Biochemist: The target is an HTH hxlR-type domain-containing protein, possibly just one domain of it, and the binder is a nanobody.

Target sequence: MDDRWSLHIVRALAFGAARYTAILRAVGSPRDVLAARLRSLTDAGVVRAVPGEGRPAGYELTSKGRDLAQVILVLKKWGDLYGDPDMQRLEIFHDDCGHEFVAELHCRACGRGLVPGSLSTASETEAPGRLDVNL

Starting nanobody: QVQLQESGGGLVQAGGSLRLSCAASGRTSGLFAMAWFRQTPGKEREFVAAINLNGGDTLYADSVKGRLTISRGNAKNTVSLQMNVLKPDDTAVYYCAALDFGLFWYRWYWGQGTQVTVSS

Computed backbone of the complex, before any changes:
């Protein structure tokens, strides 16, 4: 799957695009590519079509799609820090507090952030040890 | 870094036609759109037309609708501006521009400009 179009669609919907033509302008893909990708994202449960007469009135993210948008926002944090310094970044503001929004990962159980080397996996068969996550 | 090369400017009589071309080179993989702007002395640069490089969707300033047409060229990352029924008011330096746009990061690149002069 060429995921660049899918991520752009999710971004467009996350920031308020809803009608097909608004999504098309935000994504910049060929029309047939957008139509096919919207169908694929709908089949995967990431987006849903909003009912209209004869054709959808628009599209919106599902709960699955909104969760994927969170992944994309973590990617933005990384790209803002380590990406090409000659590129300008889009600023995202949190409407509730008025500050710039920056995504962070925390453990749901203990509230602490990710510490390198603090993750492991379990296997009951041929995995002899933990996955080394020291990045 | 993206370099833009315009061509096709010149002197033309009112009612005539010109075709401008622009080619992008360098790191072009992130290019989202290319566009034409124009500027007369003492005024701000004015948007003329834009096209999405992958989708081909176009946008025009109201002042040029029906007379100027942007299209993708035969070569990759090339656009042209077909200018018909030219008027003295179309006299300007025409700039090619390219927008590199990723998911959340962007940059505009600009050409050197090409002079279009429409004599009455």
């Amino acid at each position: 799957m060429d995921d660049r179009w899918s991520l752009h669609i999710v971004r467009a919907l996350a920031f308020g695009a809803a009608r097909y033509t608004a999504i098309l302008r935000a994504v910049g893909s060929p029309r047939d590519v957008l139509a096919a990708r919207l169908r694929s994202l709908t089949d995967a449960g990431v987006v849903r079509a909003v009912p209209g007469e004869g054709r959808p009135a628009g599209y919106e993210l599902t709960s699955k799609g909104r969760d994927l948008a969170q992944v994309i926002l973590v990617l933005k944090k990384w790209g803002d820090l380590y990406g090409d310094p000659d590129m300008q970044r889009l600023e995202i503001f949190h409407d509730d507090c008025g500050h710039e929004f920056v995504a962070e990962l925390h453990c749901r159980a203990c509230g602490r952030g990710l510490v390198p080397g603090s993750l492991s996996t379990a296997s009951e068969t041929e995995a002899p040890g933990r996955l080394d996550v020291n990045l | 870094q993206v370099q833009l090369q315009e061509s096709g400017g010149g002197l033309v009589q009112a009612g005539g036609s010109l075709r401008l071309s622009c080619a992008a080179s360098g790191r072009t993989s992130g290019l989202f759109a290319m566009a034409w702007f124009r500027q007369t002395p003492g005024k701000e640069r004015e948007f003329v037309a834009a096209i999405n490089l992958n989708g081909g969707d176009t946008l025009y300033a109201d002042s040029v609708k029906g007379r100027l047409t942007i299209s993708r060229g035969n070569a990759k990352n090339t656009v042209s501006l077909q200018m018909n029924v030219l008027k003295p008011d179309d006299t300007a330096v025409y700039y090619c521009a390219a927008l590199d746009f990723g998911l959340f990061w962007y940059r505009w690149y600009w050409g050197q400009g090409t002079q279009v002069t429409v004599s009455s």

Where does the nanobody sit?

Structural biologist: Every structure and binding effect here is inferred by computation, not observed. Numbering runs sequentially along each chain, not by an antibody scheme. The site spans the target's helical residues around Arg11 and Lys76 and its loops around Gly28 and Gln88. The nanobody's CDR1 and CDR2 meet the Gly28 loop, while CDR3 lies against the helices and the Gln88 loop.

Biochemist: What happens with N54Y/Y106W, in CDR2 and CDR3?

Structural biologist: This mutant ranks far lower than the starting design. Originally, Asn54 rests against the target's Trp5, while Tyr106 hydrogen-bonds to its Gln88 and touches its Leu90. The mutant cannot be placed reliably on the target, so the contacts cannot tell us which substitution is responsible.

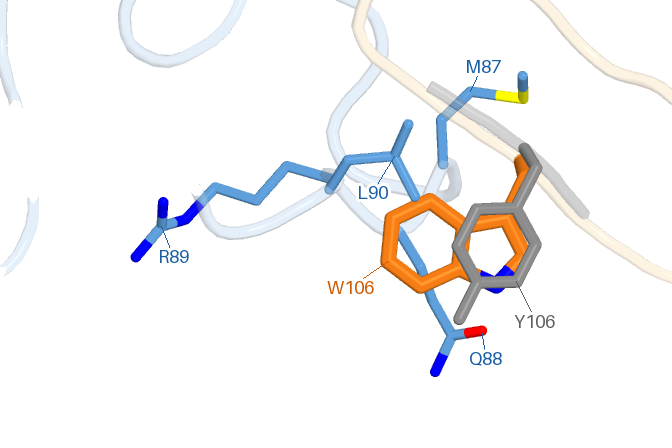
Y106W laid onto the earlier pose, with the old side chain gray, the new one orange and target residues Met87, Gln88, Arg89 and Leu90 blue. Throughout, dashed lines are the polar contacts of just the one model drawn; only those that persist from model to model count as bonds in the text.

Biochemist: And G55N/F101R, in the same loops?

Structural biologist: It ranks higher and becomes the best design so far. Gly55 had a backbone hydrogen bond to target Gly28; Asn55 bonds to the target backbone at Gly28 and Ser29. Phe101 lay against target Arg11 and Leu90, whereas Arg101 bonds to the backbone of Ala26 and Val27. The nanobody's Asn52 also gains a bond to Gly28, though its Tyr106 loses a Gln88 bond and the Leu90 contact. Exposed backbone probably suits these polar side chains, but neither substitution can take the credit alone.

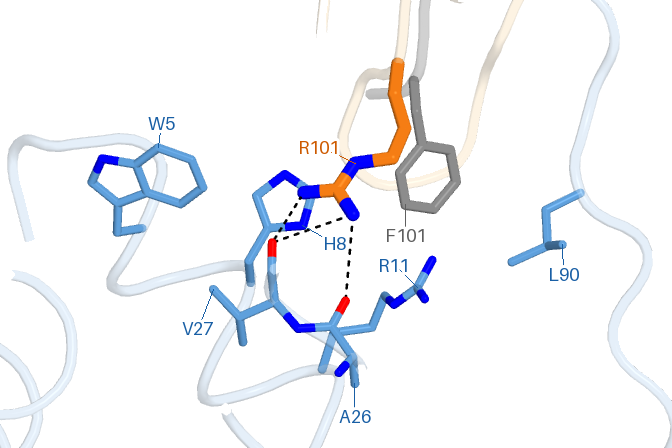
F101R with target residues Arg11, Ala26, Val27 and Leu90.

Biochemist: Carrying both forward, what does F104P do in CDR3?

Structural biologist: It is predicted to weaken binding greatly. Phe104 nestles among the target's Arg11, Ile72, Leu73, Lys76 and Ile92, and pairs its backbone with that of Leu90. No dependable pose emerges with proline, which lacks both the aromatic ring and a backbone NH, so it may disrupt packing and pairing alike.

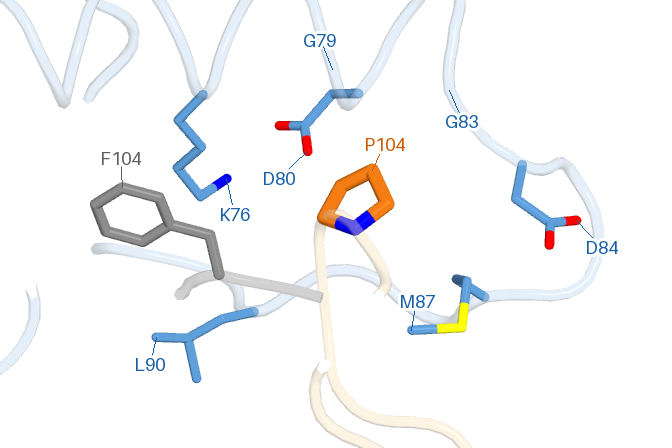
F104P overlaid on the earlier pose, near target Lys76, Asp80, Met87 and Leu90.

Biochemist: How about N52S/R101H?

Structural biologist: That is a much poorer predicted binder. Asn52 and Arg101 both hydrogen-bonded to the target backbone, between Ala26 and Gly28. Ser52 only grazes Gly28, and His101 just brushes the target's His8, Arg11 and Leu90. Both replacements may be too short to keep those bonds, although this pair does not separate their effects.

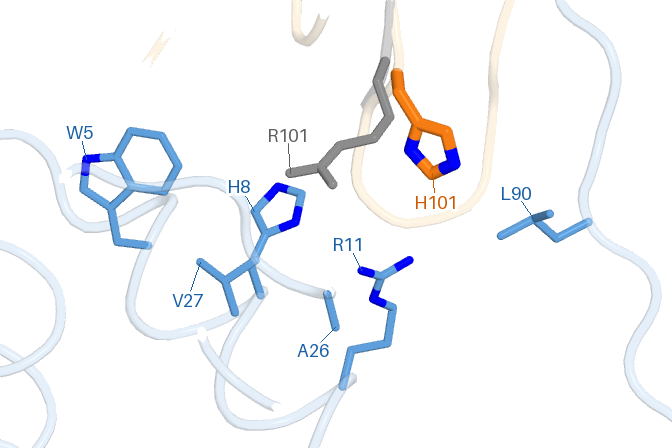
R101H with target residues His8, Arg11, Ala26, Val27 and Leu90.

Biochemist: What about N55R in CDR2?

Structural biologist: Predicted affinity decreases sharply. Arg55 still bonds to the backbone of target Ser29, but trades asparagine's bond to Gly28 for one to Leu24. That exchange hardly explains so large a drop; perhaps the long, charged side chain fits this loop less comfortably than a compact amide.

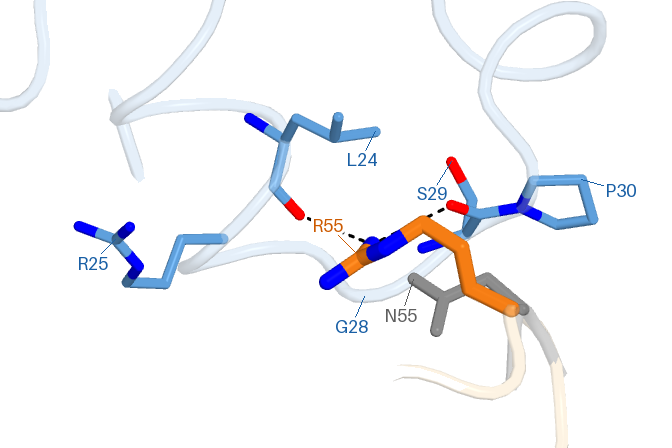
N55R with target residues Leu24, Arg25, Gly28, Ser29 and Pro30.

Biochemist: How does D57E/L103A fare?

Structural biologist: It ranks far lower, with no reliable placement. Asp57 in CDR2 had no lasting contact with the target, whereas Leu103 in CDR3 sat against its Leu7, His8, Arg11 and Ile72. Shrinking that leucine probably leaves a hydrophobic gap, though a contribution from D57E cannot be excluded.

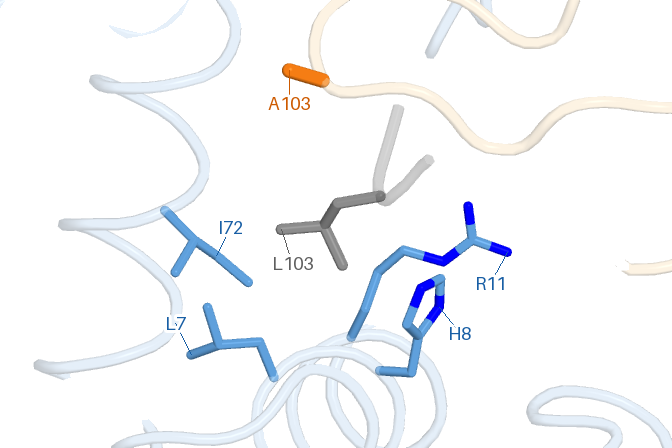
L103A overlaid on the earlier pose, with target Leu7, His8, Arg11 and Ile72.

Biochemist: And R107E in CDR3?

Structural biologist: This substitution is predicted to weaken binding severely. Arg107 forms a salt bridge with target Asp86 and leans on Met87. The mutant has no trustworthy pose, but glutamate in the same place would put negative charge beside Asp86, plausibly turning attraction into repulsion.

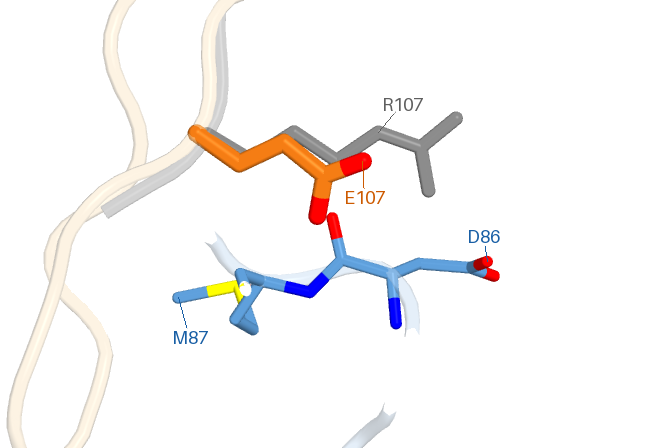
R107E overlaid on the earlier pose, beside target Asp86 and Met87.

Biochemist: What does F104H give?

Structural biologist: A far poorer predicted binder, whose position on the target is uncertain. Histidine is aromatic, but smaller and more polar than phenylalanine. It is probably a poor match for the target's Ile72, Leu73 and Ile92, which suggests that a ring alone is not enough.

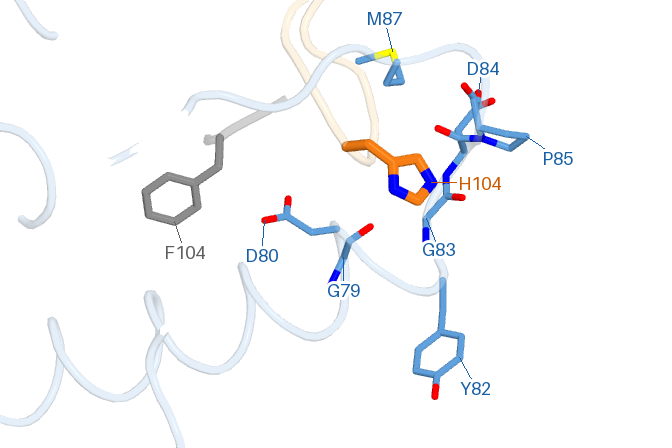
F104H overlaid on the earlier pose, near target Gly79, Asp80, Asp84 and Met87.

Biochemist: And F32P/F104N, combining CDR1 and CDR3?

Structural biologist: Predicted affinity decreases steeply, and no convincing complex emerges. The mutant gives up the Phe32 ring, which covered target Gly28, and puts a small polar amide in place of Phe104's hydrophobic bulk. Proline might also distort CDR1. Either substitution could account for the loss.

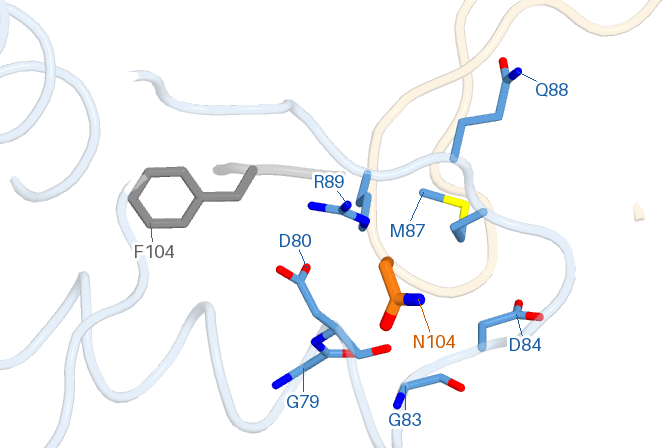
F104N overlaid on the earlier pose, near target Asp80, Met87, Gln88 and Arg89.

Biochemist: What does N52S do on its own?

Structural biologist: It ranks far lower, even with Arg101 retained. Asn52's hydrogen bond to the backbone of target Gly28 gives way to a glancing touch, and a new contact between the nanobody's Asn54 and target Ser29 does not compensate. Serine can hydrogen-bond too, but apparently lacks the reach or geometry of the amide.

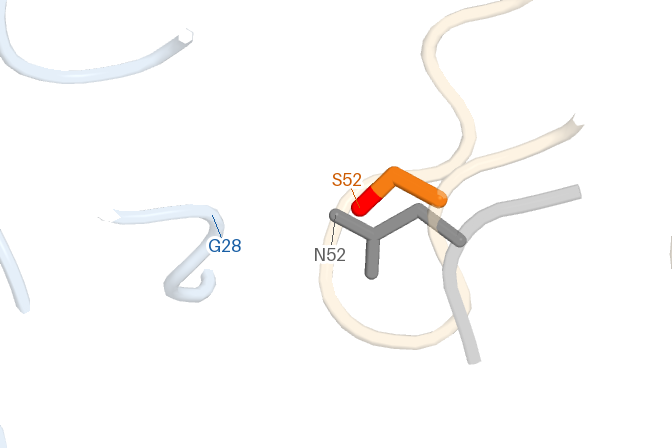
N52S beside target Gly28.

Biochemist: How about F32V in CDR1?

Structural biologist: It is a poorer predicted binder, though the drop is less severe. Phe32 lay against target Gly28, while Val32 keeps no consistent contact. CDR2 picks up hydrogen bonds to the target's Gly28 and Arg31, without recovering the loss. Glycine leaves its backbone accessible, and a broad ring probably covers that surface better than a short, branched side chain.

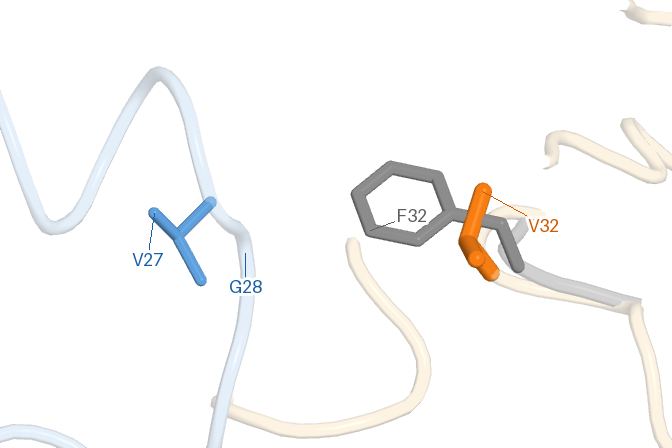
F32V with target residues Val27 and Gly28.

Biochemist: What about Y106W alone?

Structural biologist: Predicted affinity increases, making this the best design so far. Tyr106 touched target Gln88 and paired with its backbone. Trp106 keeps that pairing, adds a further hydrogen bond to Gln88 and spreads across Arg89 and Leu90. The nanobody's Phe104 now packs against Leu90 as well. The larger indole seems to cover this loop more fully.

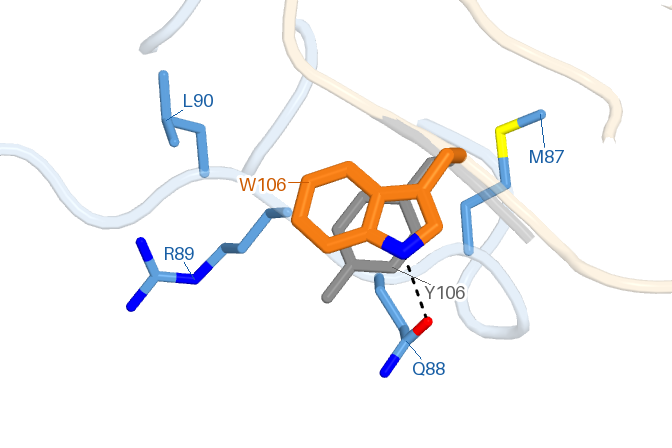
Y106W with target residues Met87, Gln88, Arg89 and Leu90.

Biochemist: With Trp106 kept, what does R107N do?

Structural biologist: It ranks far lower and cannot be positioned with confidence. Asparagine is short and neutral, so it cannot reproduce arginine's salt bridge to target Asp86. Taken with R107E, this suggests that avoiding repulsion is insufficient: the positive charge, the reach, or both appear to matter.

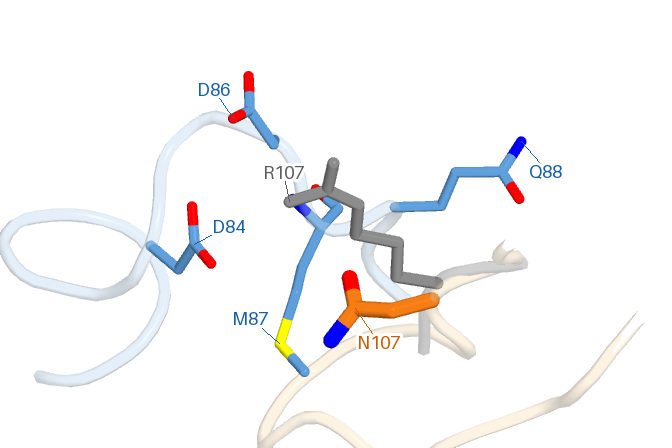
R107N overlaid on the earlier pose, with target Asp84, Asp86, Met87 and Gln88.

Biochemist: And F104I?

Structural biologist: That is predicted to weaken binding greatly. Ile104 preserves the backbone bond to target Leu90, but where phenylalanine packed against Arg11, Ile72, Lys76 and Leu90, it packs only against Lys76. Hydrophobicity alone seems inadequate. The proline, histidine, asparagine and isoleucine mutants all fit a preference for a large, flat, nonpolar side chain.

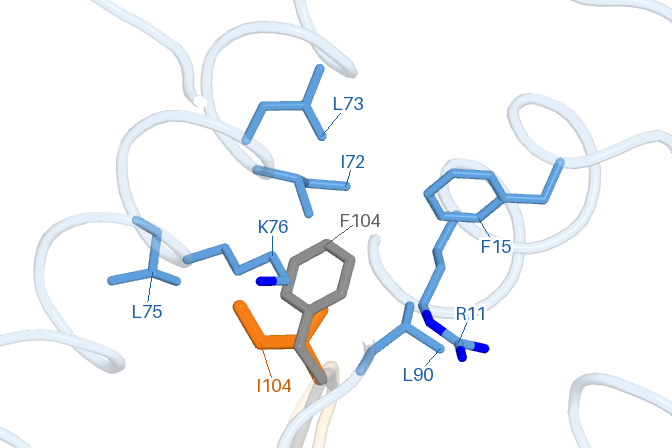
F104I with target residues Arg11, Phe15, Ile72, Lys76 and Leu90.

Biochemist: How does N54F fare in CDR2?

Structural biologist: It is predicted to strengthen binding and becomes the best design so far. Asn54 touched the target's Trp5; Phe54 reaches its Arg4, Trp5 and Pro30. Tryptophan, proline and the aliphatic stem of arginine all offer plausible surfaces for a phenyl ring. The nanobody's Phe32 also gains contact with Trp5, and its Arg101 with target His8. Since Y106W alone ranks higher too, the N54Y/Y106W result may reflect tyrosine's hydroxyl, but that mutant also lacked G55N/F101R, so the cause remains open.

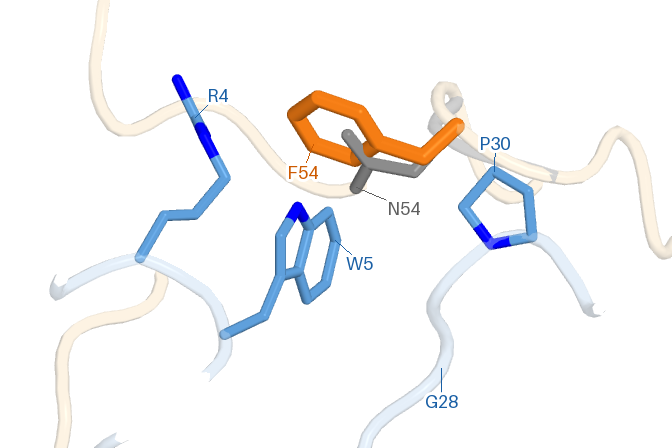
N54F with target residues Arg4, Trp5, Gly28 and Pro30.

Biochemist: Building on that, what about R101V/W106Y?

Structural biologist: Predicted affinity decreases sharply. Arg101 lay against target His8 and bonded to the backbone of Val27, whereas Val101, whose side chain cannot hydrogen-bond, only skims Arg4 and His8. Tyr106 keeps the bonds to target Gln88 but loses tryptophan's contact with Arg89, and the nanobody's Phe32 parts from Trp5. Both substitutions may contribute.

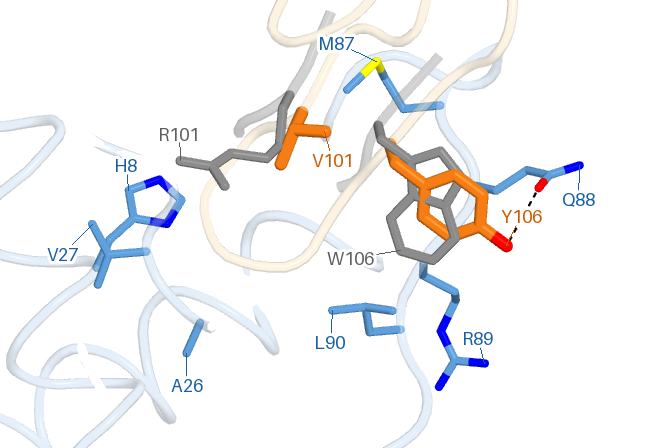
R101V/W106Y with target residues His8, Val27, Gln88, Arg89 and Leu90.

Biochemist: Which design comes out best overall?

Structural biologist: The one carrying N54F/G55N/F101R/Y106W. It ranks far higher than the starting nanobody, and its interface is predicted with confidence.

Its sequence is: QVQLQESGGGLVQAGGSLRLSCAASGRTSGLFAMAWFRQTPGKEREFVAAINLFNGDTLYADSVKGRLTISRGNAKNTVSLQMNVLKPDDTAVYYCAALDRGLFWWRWYWGQGTQVTVSS

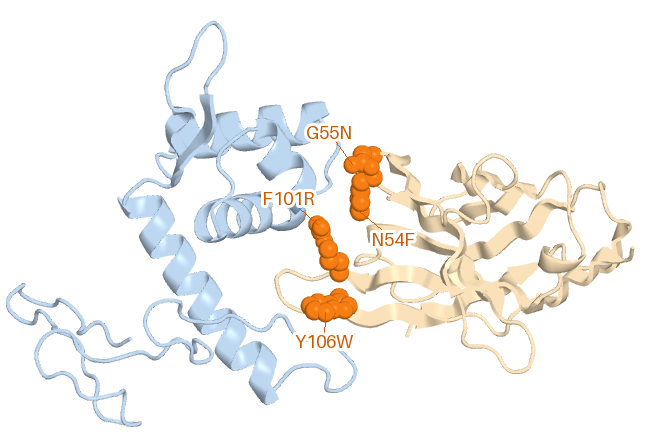
The whole final complex, with the target pale blue, the nanobody pale orange and the N54F/G55N/F101R/Y106W side chains as orange spheres.

Biochemist: So what does this target want from a binder?

Structural biologist: The predictions favor a bulky, hydrophobic CDR3. Leu103 and Phe104 fill the surface around the target's Arg11 and Ile72. Trp105, which no mutant tests, lies against target Lys76 and Met87 and hydrogen-bonds to Asp80. Trp106 covers the target loop from Gln88 to Leu90, where the backbones also pair, and Arg107 supplies a long, positive partner for target Asp86.

Around the target's Gly28, they favor side chains that can reach and hydrogen-bond to its backbone: asparagines at nanobody positions 52 and 55, and arginine at 101. Beside these, the rings of Phe32 and Phe54 cover target Trp5, Gly28 and Pro30.

They argue against replacing the nanobody's Phe104 with anything smaller or more polar, neutralizing or reversing the charge at 107, shortening Asn52 or Phe32, and putting arginine at 55. Shrinking Arg101 or Leu103 also looks unfavorable, although that evidence comes only from paired substitutions.